User: The target is a DUF309 domain-containing protein from the Cyanobacteriota/Melainabacteria group.

Target sequence: MNEKERMEEFLTGVGQFNRREFFECHETLEHLWTNDRSPERELIQGIIQIAVGYYHYLRSNRVGALKLLTRGLARVKKFQDKTMRLNIRQFALDVESNIHSIETSQVDTFPPITIPIIEVLQD

Starting binder sequence: DRDRDRDRDRDRDRERRERFREFRRELLEEVEEFIEKIEKASGEEREKLLRELREFIGELVSEVFEKFEDDPPFQNRLLLIIGDVIDYVRRRLQ

Folding the sequences together gives this model.
């Protein structure tokens, strides 16, 4: 897979994330992850885990949401802004805020959160 | 050796698909037992059973996290299957 095709597949997965198509996001990014040998492989896995975390959040599974979001965030935070053209800092802040809201809520009450958009940086 | 490597890869892929199907089947059997009890229950009894189901699913998620930490694609797929089963439960109990 050449670099153009790699980036196109990645941005396809990010687009699926932003449309809350989390199952499809997982399928797309896992295919890319399997064939990727770069350091960004870990960023891709972090986004997959966050997507699956929000998949569980939407299904009111607090345990799944917290575990997946937390581990995915840890992977994403290793990367500098503009890696693979993403606004990583803002995405990480948004996910971290969501984790905090879920952690501090009562077990029987699911807090309203805003699932973030992963901003793709132009240039 | 290349042919043996391709045969091993096909066998491994088949085994993984079979493990996913079996995980889904076993999970569905267990949640069906919960659903049958919940459908017959009302009031506080029903709410208690729903909490027990939620706790069962939470423990299963934790177990998948612990057991398959070194195999993210396998772990992620099992977690997605659990999510699909939650959707099934919601549809049945509507």
């Amino acid at each position: 897979m050449n670099e153009k095709e790699r980036m196109e597949e990645f941005l396809t997965g990010v687009g699926q994330f932003n449309r809350r198509e989390f199952f499809e996001c997982h399928e797309t990014l896992e295919h890319l992850w399997t064939n990727d040998r770069s350091p960004e492989r870990e960023l891709i896995q972090g986004i997959i885990q966050i997507a699956v975390g929000y998949y569980h959040y939407l299904r009111s599974n607090r345990v799944g949401a917290l575990k997946l979001l937390t581990r995915g965030l840890a992977r994403v935070k290793k990367f500098q802004d503009k890696t693979m053209r993403l606004n990583i800092r803002q995405f990480a802040l948004d996910v971290e805020s969501n984790i905090h809201s879920i952690e501090t809520s009562q077990v029987d009450t699911f807090p309203p959160i805003t699932i973030p958009i992963i901003e793709v940086l132009q240039d | 050796d290349r042919d043996r490597d391709r045969d091993r890869d096909r066998d491994r892929d088949r085994e993984r698909r079979e493990r996913f199907r079996e995980f889904r089947r076993e999970l569905l059997e267990e949640v069906e037992e919960f659903i049958e009890k919940i459908e017959k229950a009302s009031g506080e009894e029903r709410e208690k059973l729903l909490r027990e189901l939620r706790e069962f699913i939470g423990e299963l998620v934790s177990e998948v996290f612990e057991k398959f930490e070194d195999d993210p694609p396998f772990q992620n797929r099992l977690l997605l299957i659990i999510g699909d089963v939650i959707d099934y439960v919601r549809r049945r109990l509507q």

Model: All structures and binding outcomes discussed here are computed, not measured.

User: What does I57→V/F65→H/R90→F do to the starting binder, our template? I57 grazes the target's N61, F65 packs against its K67, L68 and R71, and R90 hydrogen-bonds to its backbone at L58 and R59.

Model: This mutant is predicted to bind much worse. V57 rests against N61, but H65 keeps only R71, and F90 merely brushes R59. Lost packing and hydrogen bonds could both matter, though no single mutation can be blamed.

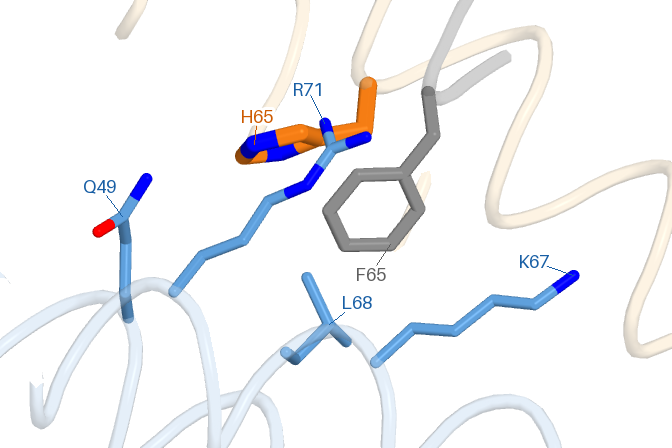
F65→H near the target's Q49, K67, L68 and R71, with the old side chain gray, the new one orange and target residues blue. Each close-up shows one of several predicted models, with close polar atoms joined by dashes; the text follows the consensus of the predictions, so the two can differ.

User: What about E69→A/P73→E/L80→R? E69 forms a salt bridge with the target's R71, P73 lies against its W33, and L80 sits among its F23, H26, V52 and Y55.

Model: Predicted binding is far worse, and no reliable pose emerges. Putting arginine's charge into a largely hydrophobic pocket is a plausible cause, but the other mutations may contribute.

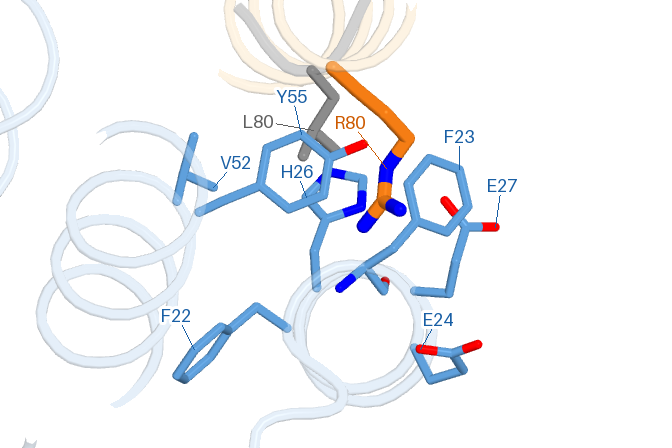
L80→R, overlaid on the template's pose, near the target's F23, H26, V52 and Y55.

User: And R54→Y? This arginine, in the binder's second helix, forms a salt bridge with the target's D108.

Model: The mutant is predicted to bind about as well as the template, which stays. Y54 finds no lasting contact with the target, so the salt bridge seems dispensable.

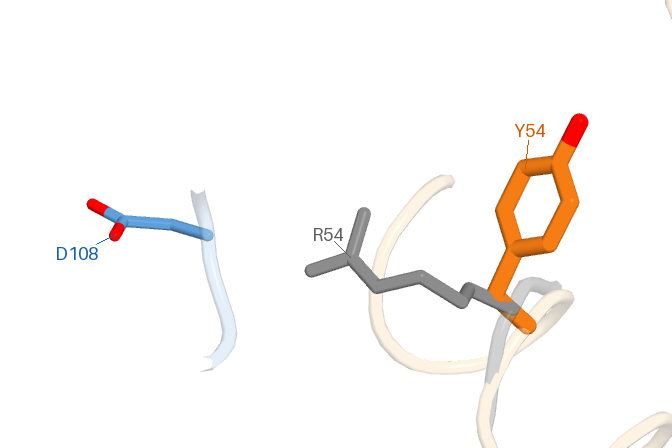
R54→Y near the target's D108.

User: How does P73→K fare alone? The proline, early in the binder's third helix, packs against the target's W33.

Model: It is predicted to bind much worse. K73 lies against the target's E30, the binder's P72 takes over W33, and its N76 loses a hydrogen bond to the target's Q45. Proline's compact, rigid ring probably helps seat this end of the helix.

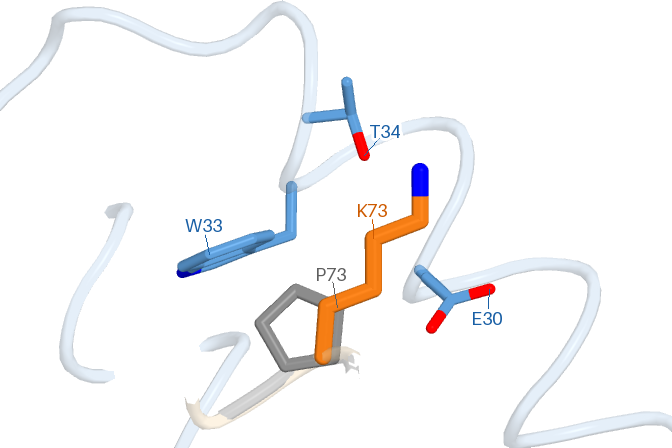
P73→K beside the target's E30, W33 and T34.

User: What happens with L80→A, at the leucine surrounded by the target's F23, H26, V52 and Y55?

Model: The prediction is far worse binding, without a dependable pose. Alanine is nonpolar too, but its methyl group presumably leaves much of the pocket empty.

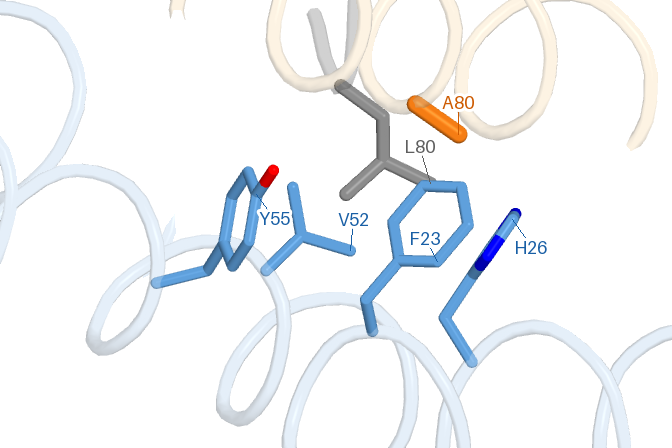
L80→A among the target's F23, H26, V52 and Y55.

User: And V61→I/F65→Y/L80→Y? V61 touches the target's V63, F65 covers its K67, L68 and R71, and L80 occupies that same pocket.

Model: This combination is predicted to bind much worse. I61 shifts to the target's H56, N61 and G64. Both tyrosines keep the old packing, with Y65 adding a hydrogen bond to R71 and Y80 hydrogen-bonding to the target's F22 backbone and Y55. However, the binder's P72 and N76 lose the target's Q45, and its R77 loses a salt bridge to E27. The added bulk may displace the third helix, although the mutations' effects cannot be separated.

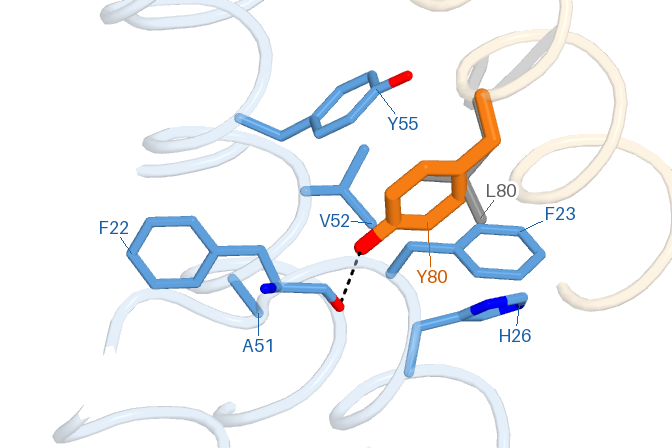
L80→Y among the target's F22, F23, H26, V52 and Y55.

User: What does G58→L do? This glycine in the second helix only just reaches the target's V63.

Model: The mutant is predicted to bind far worse and has no convincing pose. Glycine may allow a close approach that leucine obstructs, so a faint contact need not mean spare room.

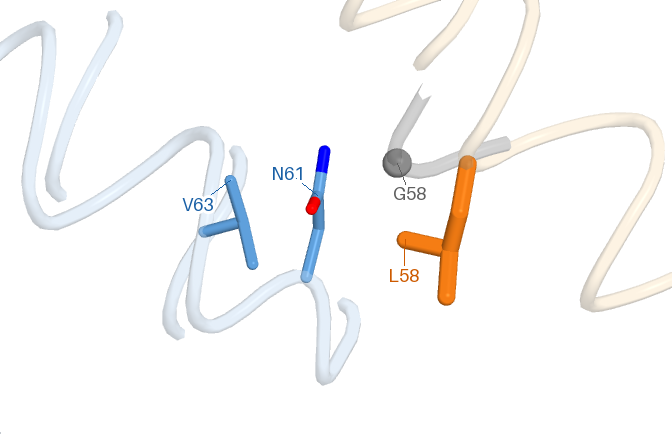
G58→L near the target's N61 and V63.

User: How about P72→N? The proline lies against the target's Q45 at the start of the third helix.

Model: Much worse binding is predicted, with the binder's placement uncertain. Proline restricts the backbone and suits a helix's first turn, so asparagine may sacrifice local shape as well as packing.

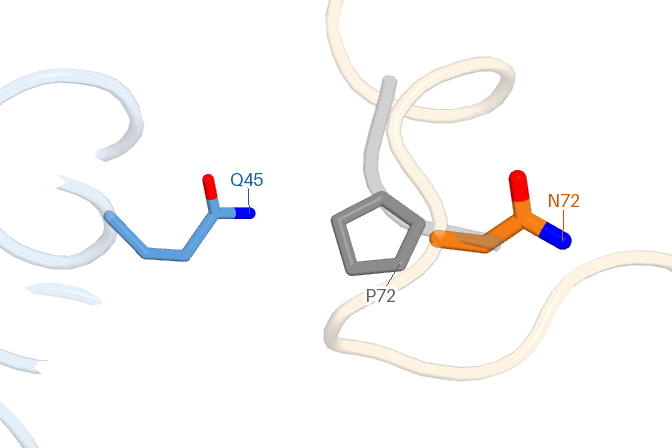
P72→N beside the target's Q45.

User: What of N76→R, at the asparagine that hydrogen-bonds to the target's Q45?

Model: It is predicted to bind far worse, and no trustworthy pose is found. Arginine is probably too long for a spot that suits a short polar side chain.

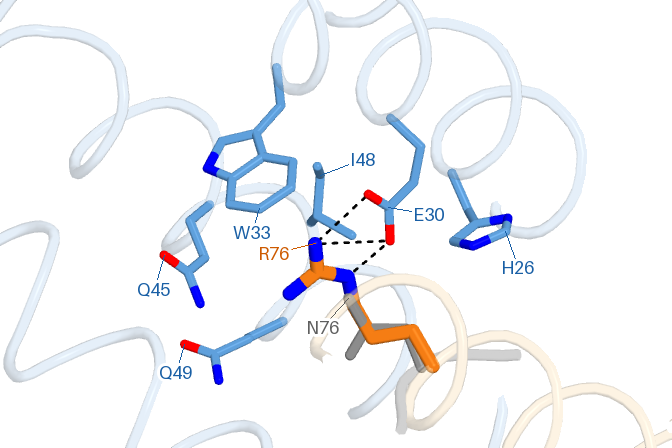
N76→R among the target's H26, E30, W33, Q45, I48 and Q49.

User: And R54→Y/Q75→E/R90→E? R54 pairs with the target's D108, Q75 skims its Q49 and R71, and R90 hydrogen-bonds to its L58 and R59 backbone.

Model: This mutant is predicted to bind much worse, with no clear pose. R54→Y alone made little difference, which points toward the glutamates without distinguishing them. E90, for instance, cannot donate hydrogen bonds to backbone carbonyls as arginine does.

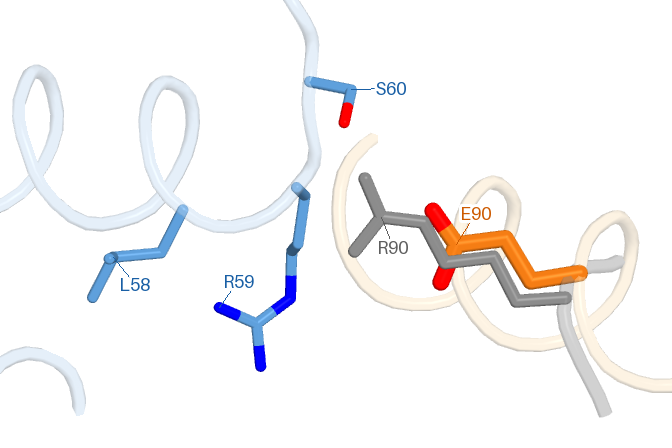
R90→E near the target's L58, R59 and S60.

User: What does D84→F do? This aspartate in the third helix hydrogen-bonds to the target's Y55.

Model: The mutant is predicted to bind better and becomes the template. F84 only brushes Y55, while the binder's L80 gains a backbone hydrogen bond to that tyrosine and its I86 loses the target's N61. With so little packing by the ring, the benefit may come from removing a negative charge beside the hydrophobic pocket.

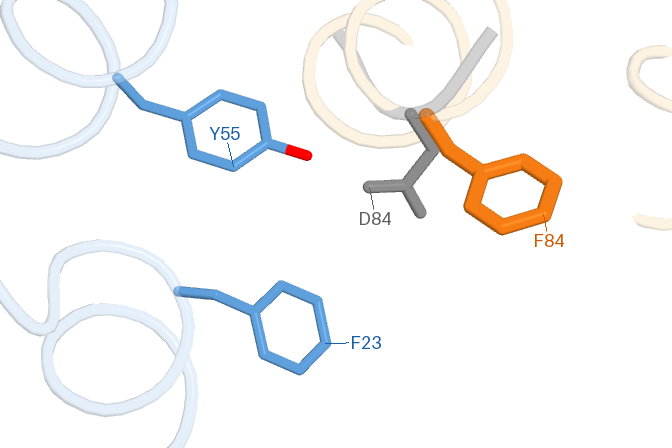
D84→F near the target's F23 and Y55.

User: How does N76→R fare with F84 in place? N76 still hydrogen-bonds to the target's Q45.

Model: Once more, predicted binding is far worse. This time there is a pose, with R76 forming a salt bridge to the target's E30 and packing against I48. Both N76's bond and P72's packing with Q45 are gone, suggesting that a new salt bridge cannot make up for the disturbed fit.

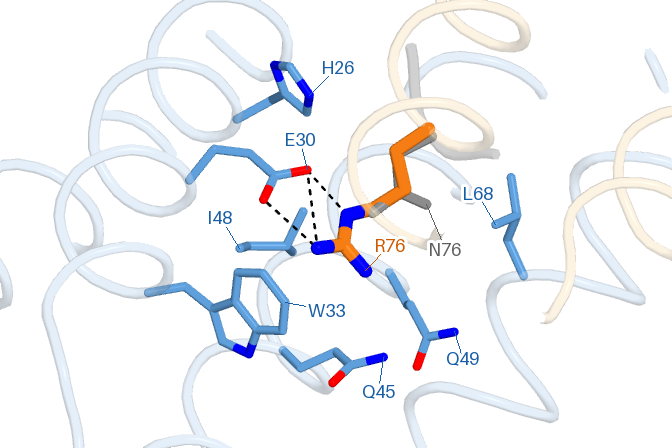
N76→R near the target's E30, Q45 and I48.

User: What about Q75→W? The glutamine lightly touches the target's Q49 and R71.

Model: It is predicted to bind much worse, and its pose is unresolved. The large, rigid indole may not fit where a slender glutamine does.

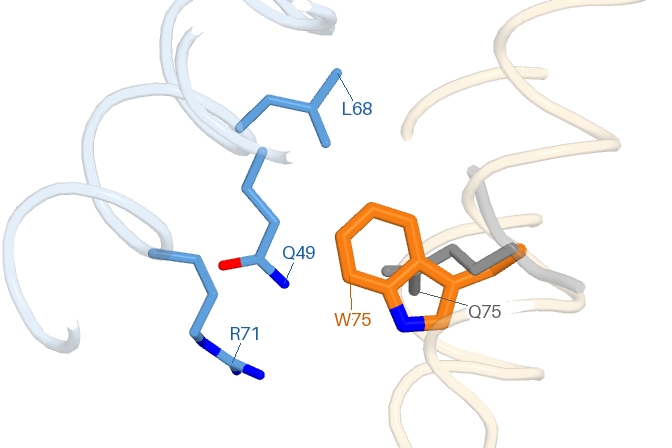
Q75→W near the target's Q49, L68 and R71.

User: And L79→G? This leucine in the third helix packs against the target's L68, and its backbone hydrogen-bonds to the target's H56.

Model: The mutant is predicted to bind far worse. The backbone bond survives, but the L68 packing disappears and the binder's F65 loses the target's K67. Contacts gained elsewhere, including salt bridges, apparently do not compensate. Glycine likely leaves a cavity and loosens the helix.

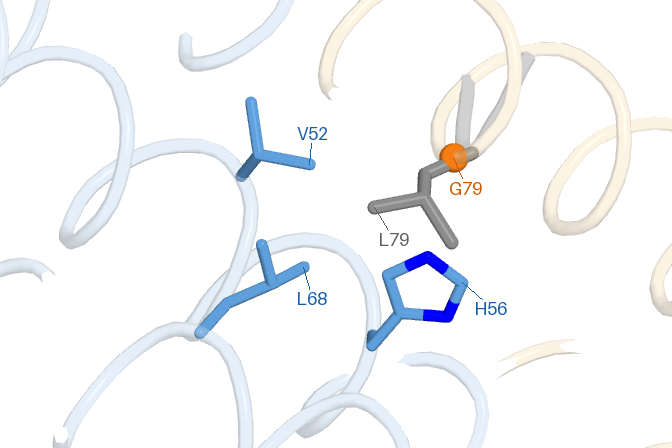
L79→G among the target's V52, H56 and L68.

User: What happens with R54→W? In the current template, R54 has no persistent contact with the target.

Model: Much worse binding is predicted. W54 makes no lasting contact either, and tyrosine was tolerated here in the starting design, so the contacts do not explain this result.

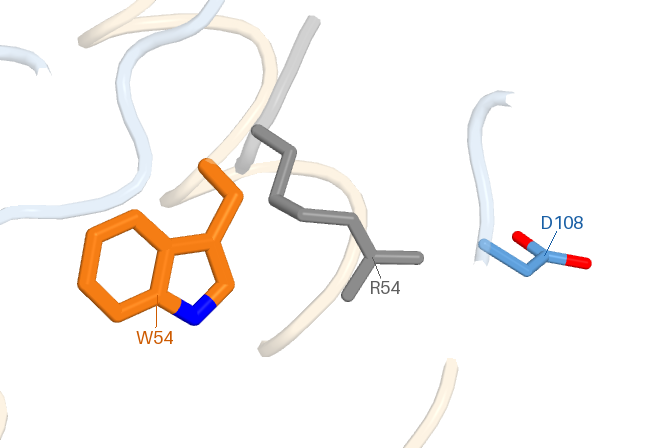
R54→W near the target's D108.

User: How about S62→R? This serine in the second helix just grazes the target's V63 and K67.

Model: This one is predicted to bind better and is carried forward with F84 as the template. R62 packs against both V63 and K67, and the binder's I86 regains the target's N61. Arginine's long hydrocarbon stem probably covers surface that serine cannot reach, despite the nearby positive lysine.

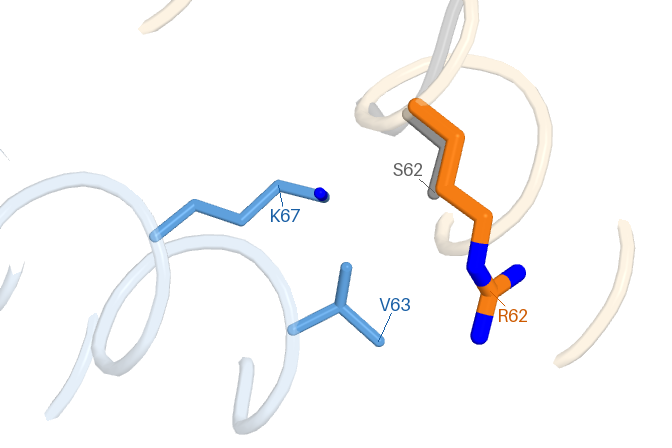
S62→R beside the target's V63 and K67.

User: What does L79→F do? The leucine still packs against the target's L68 and makes its backbone bond to H56.

Model: The mutant is predicted to bind worse. F79 keeps both interactions and adds packing against H56, so lost contacts are not the explanation. Taken with the glycine result, this suggests a site that suits leucine's size and shape better than either a gap or a flat ring.

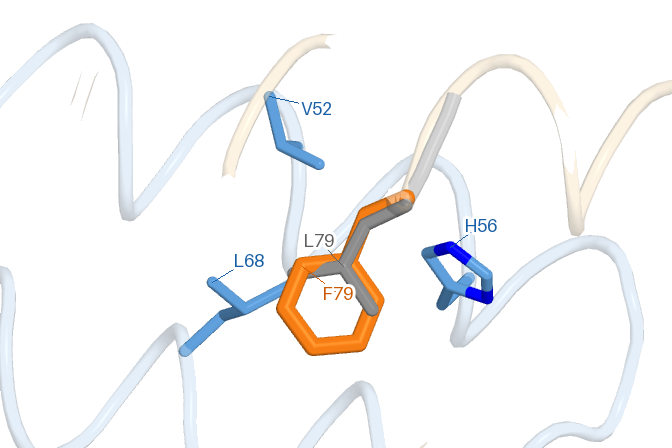
L79→F among the target's V52, H56 and L68.

User: And V61→T/E69→K/F84→Q? V61 packs against the target's V63, E69 in the binder's loop now has no stable contact, and F84 brushes the target's Y55.

Model: Together they are predicted to bind better, giving a new template. T61 keeps V63 and hydrogen-bonds to the target's N61. K69 packs against the target's R71 despite their like charges, and Q84 lightly touches its F23 and Y55. The binder's E66 gains a salt bridge to the target's K67, with R62's positive charge also close by, while I86 loses N61. Threonine plausibly helps by adding a hydroxyl to a valine-like shape, but no mutation can be credited individually.

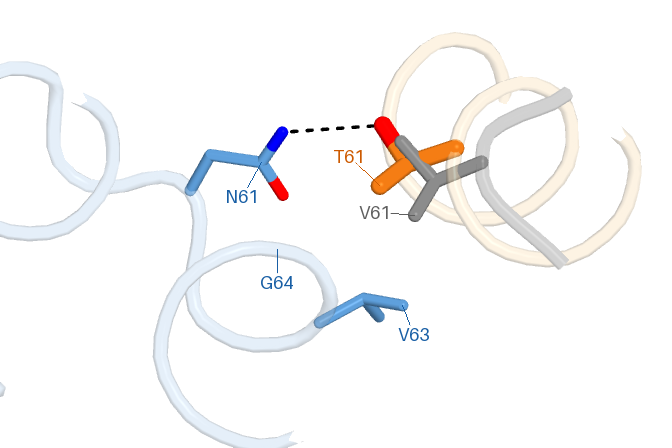
V61→T beside the target's N61, V63 and G64.

User: Which design is best overall?

Model: It is this template, which carries V61→T/S62→R/E69→K/D84→Q relative to the start. It is predicted to bind far better than the starting binder, with a confidently modelled interface.

Final binder sequence: DRDRDRDRDRDRDRERRERFREFRRELLEEVEEFIEKIEKASGEEREKLLRELREFIGELTREVFEKFKDDPPFQNRLLLIIGQVIDYVRRRLQ

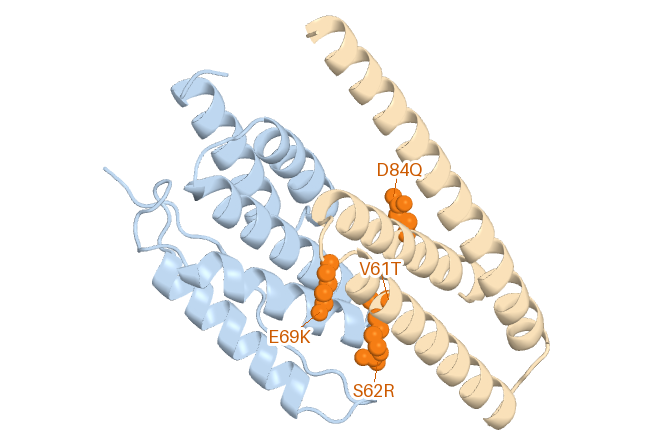
The whole final complex, with the target pale blue, the binder pale orange and side chains that differ from the start as orange spheres.

User: What does this target want from a binder?

Model: The predictions favor a closely fitted third helix. Binder L80 fills the pocket formed by the target's F23, H26, V52 and Y55, and L79 meets its H56 and L68. Leucine is preferred at both. Binder P72, P73 and the short, polar N76 seat the helix against the target's Q45 and W33. Position 84 does better uncharged, with glutamine or phenylalanine, than with aspartate.

The favored designs also keep binder R77 paired with the target's E27, D87 paired with its R59, and R90 hydrogen-bonded around L58 to S60, though none is tested alone. On the second helix, they keep F65 across the target's K67, L68 and R71, and benefit from arginine at 62 reaching V63 and K67. Threonine at 61 and lysine at 69 are supported only in combination.

The predictions disfavor bulky replacements at binder positions 58, 75 and 76, tryptophan at 54, replacing either proline, and shrinking or enlarging the two leucines. Extra contacts do not appear to pay when they disturb that central fit.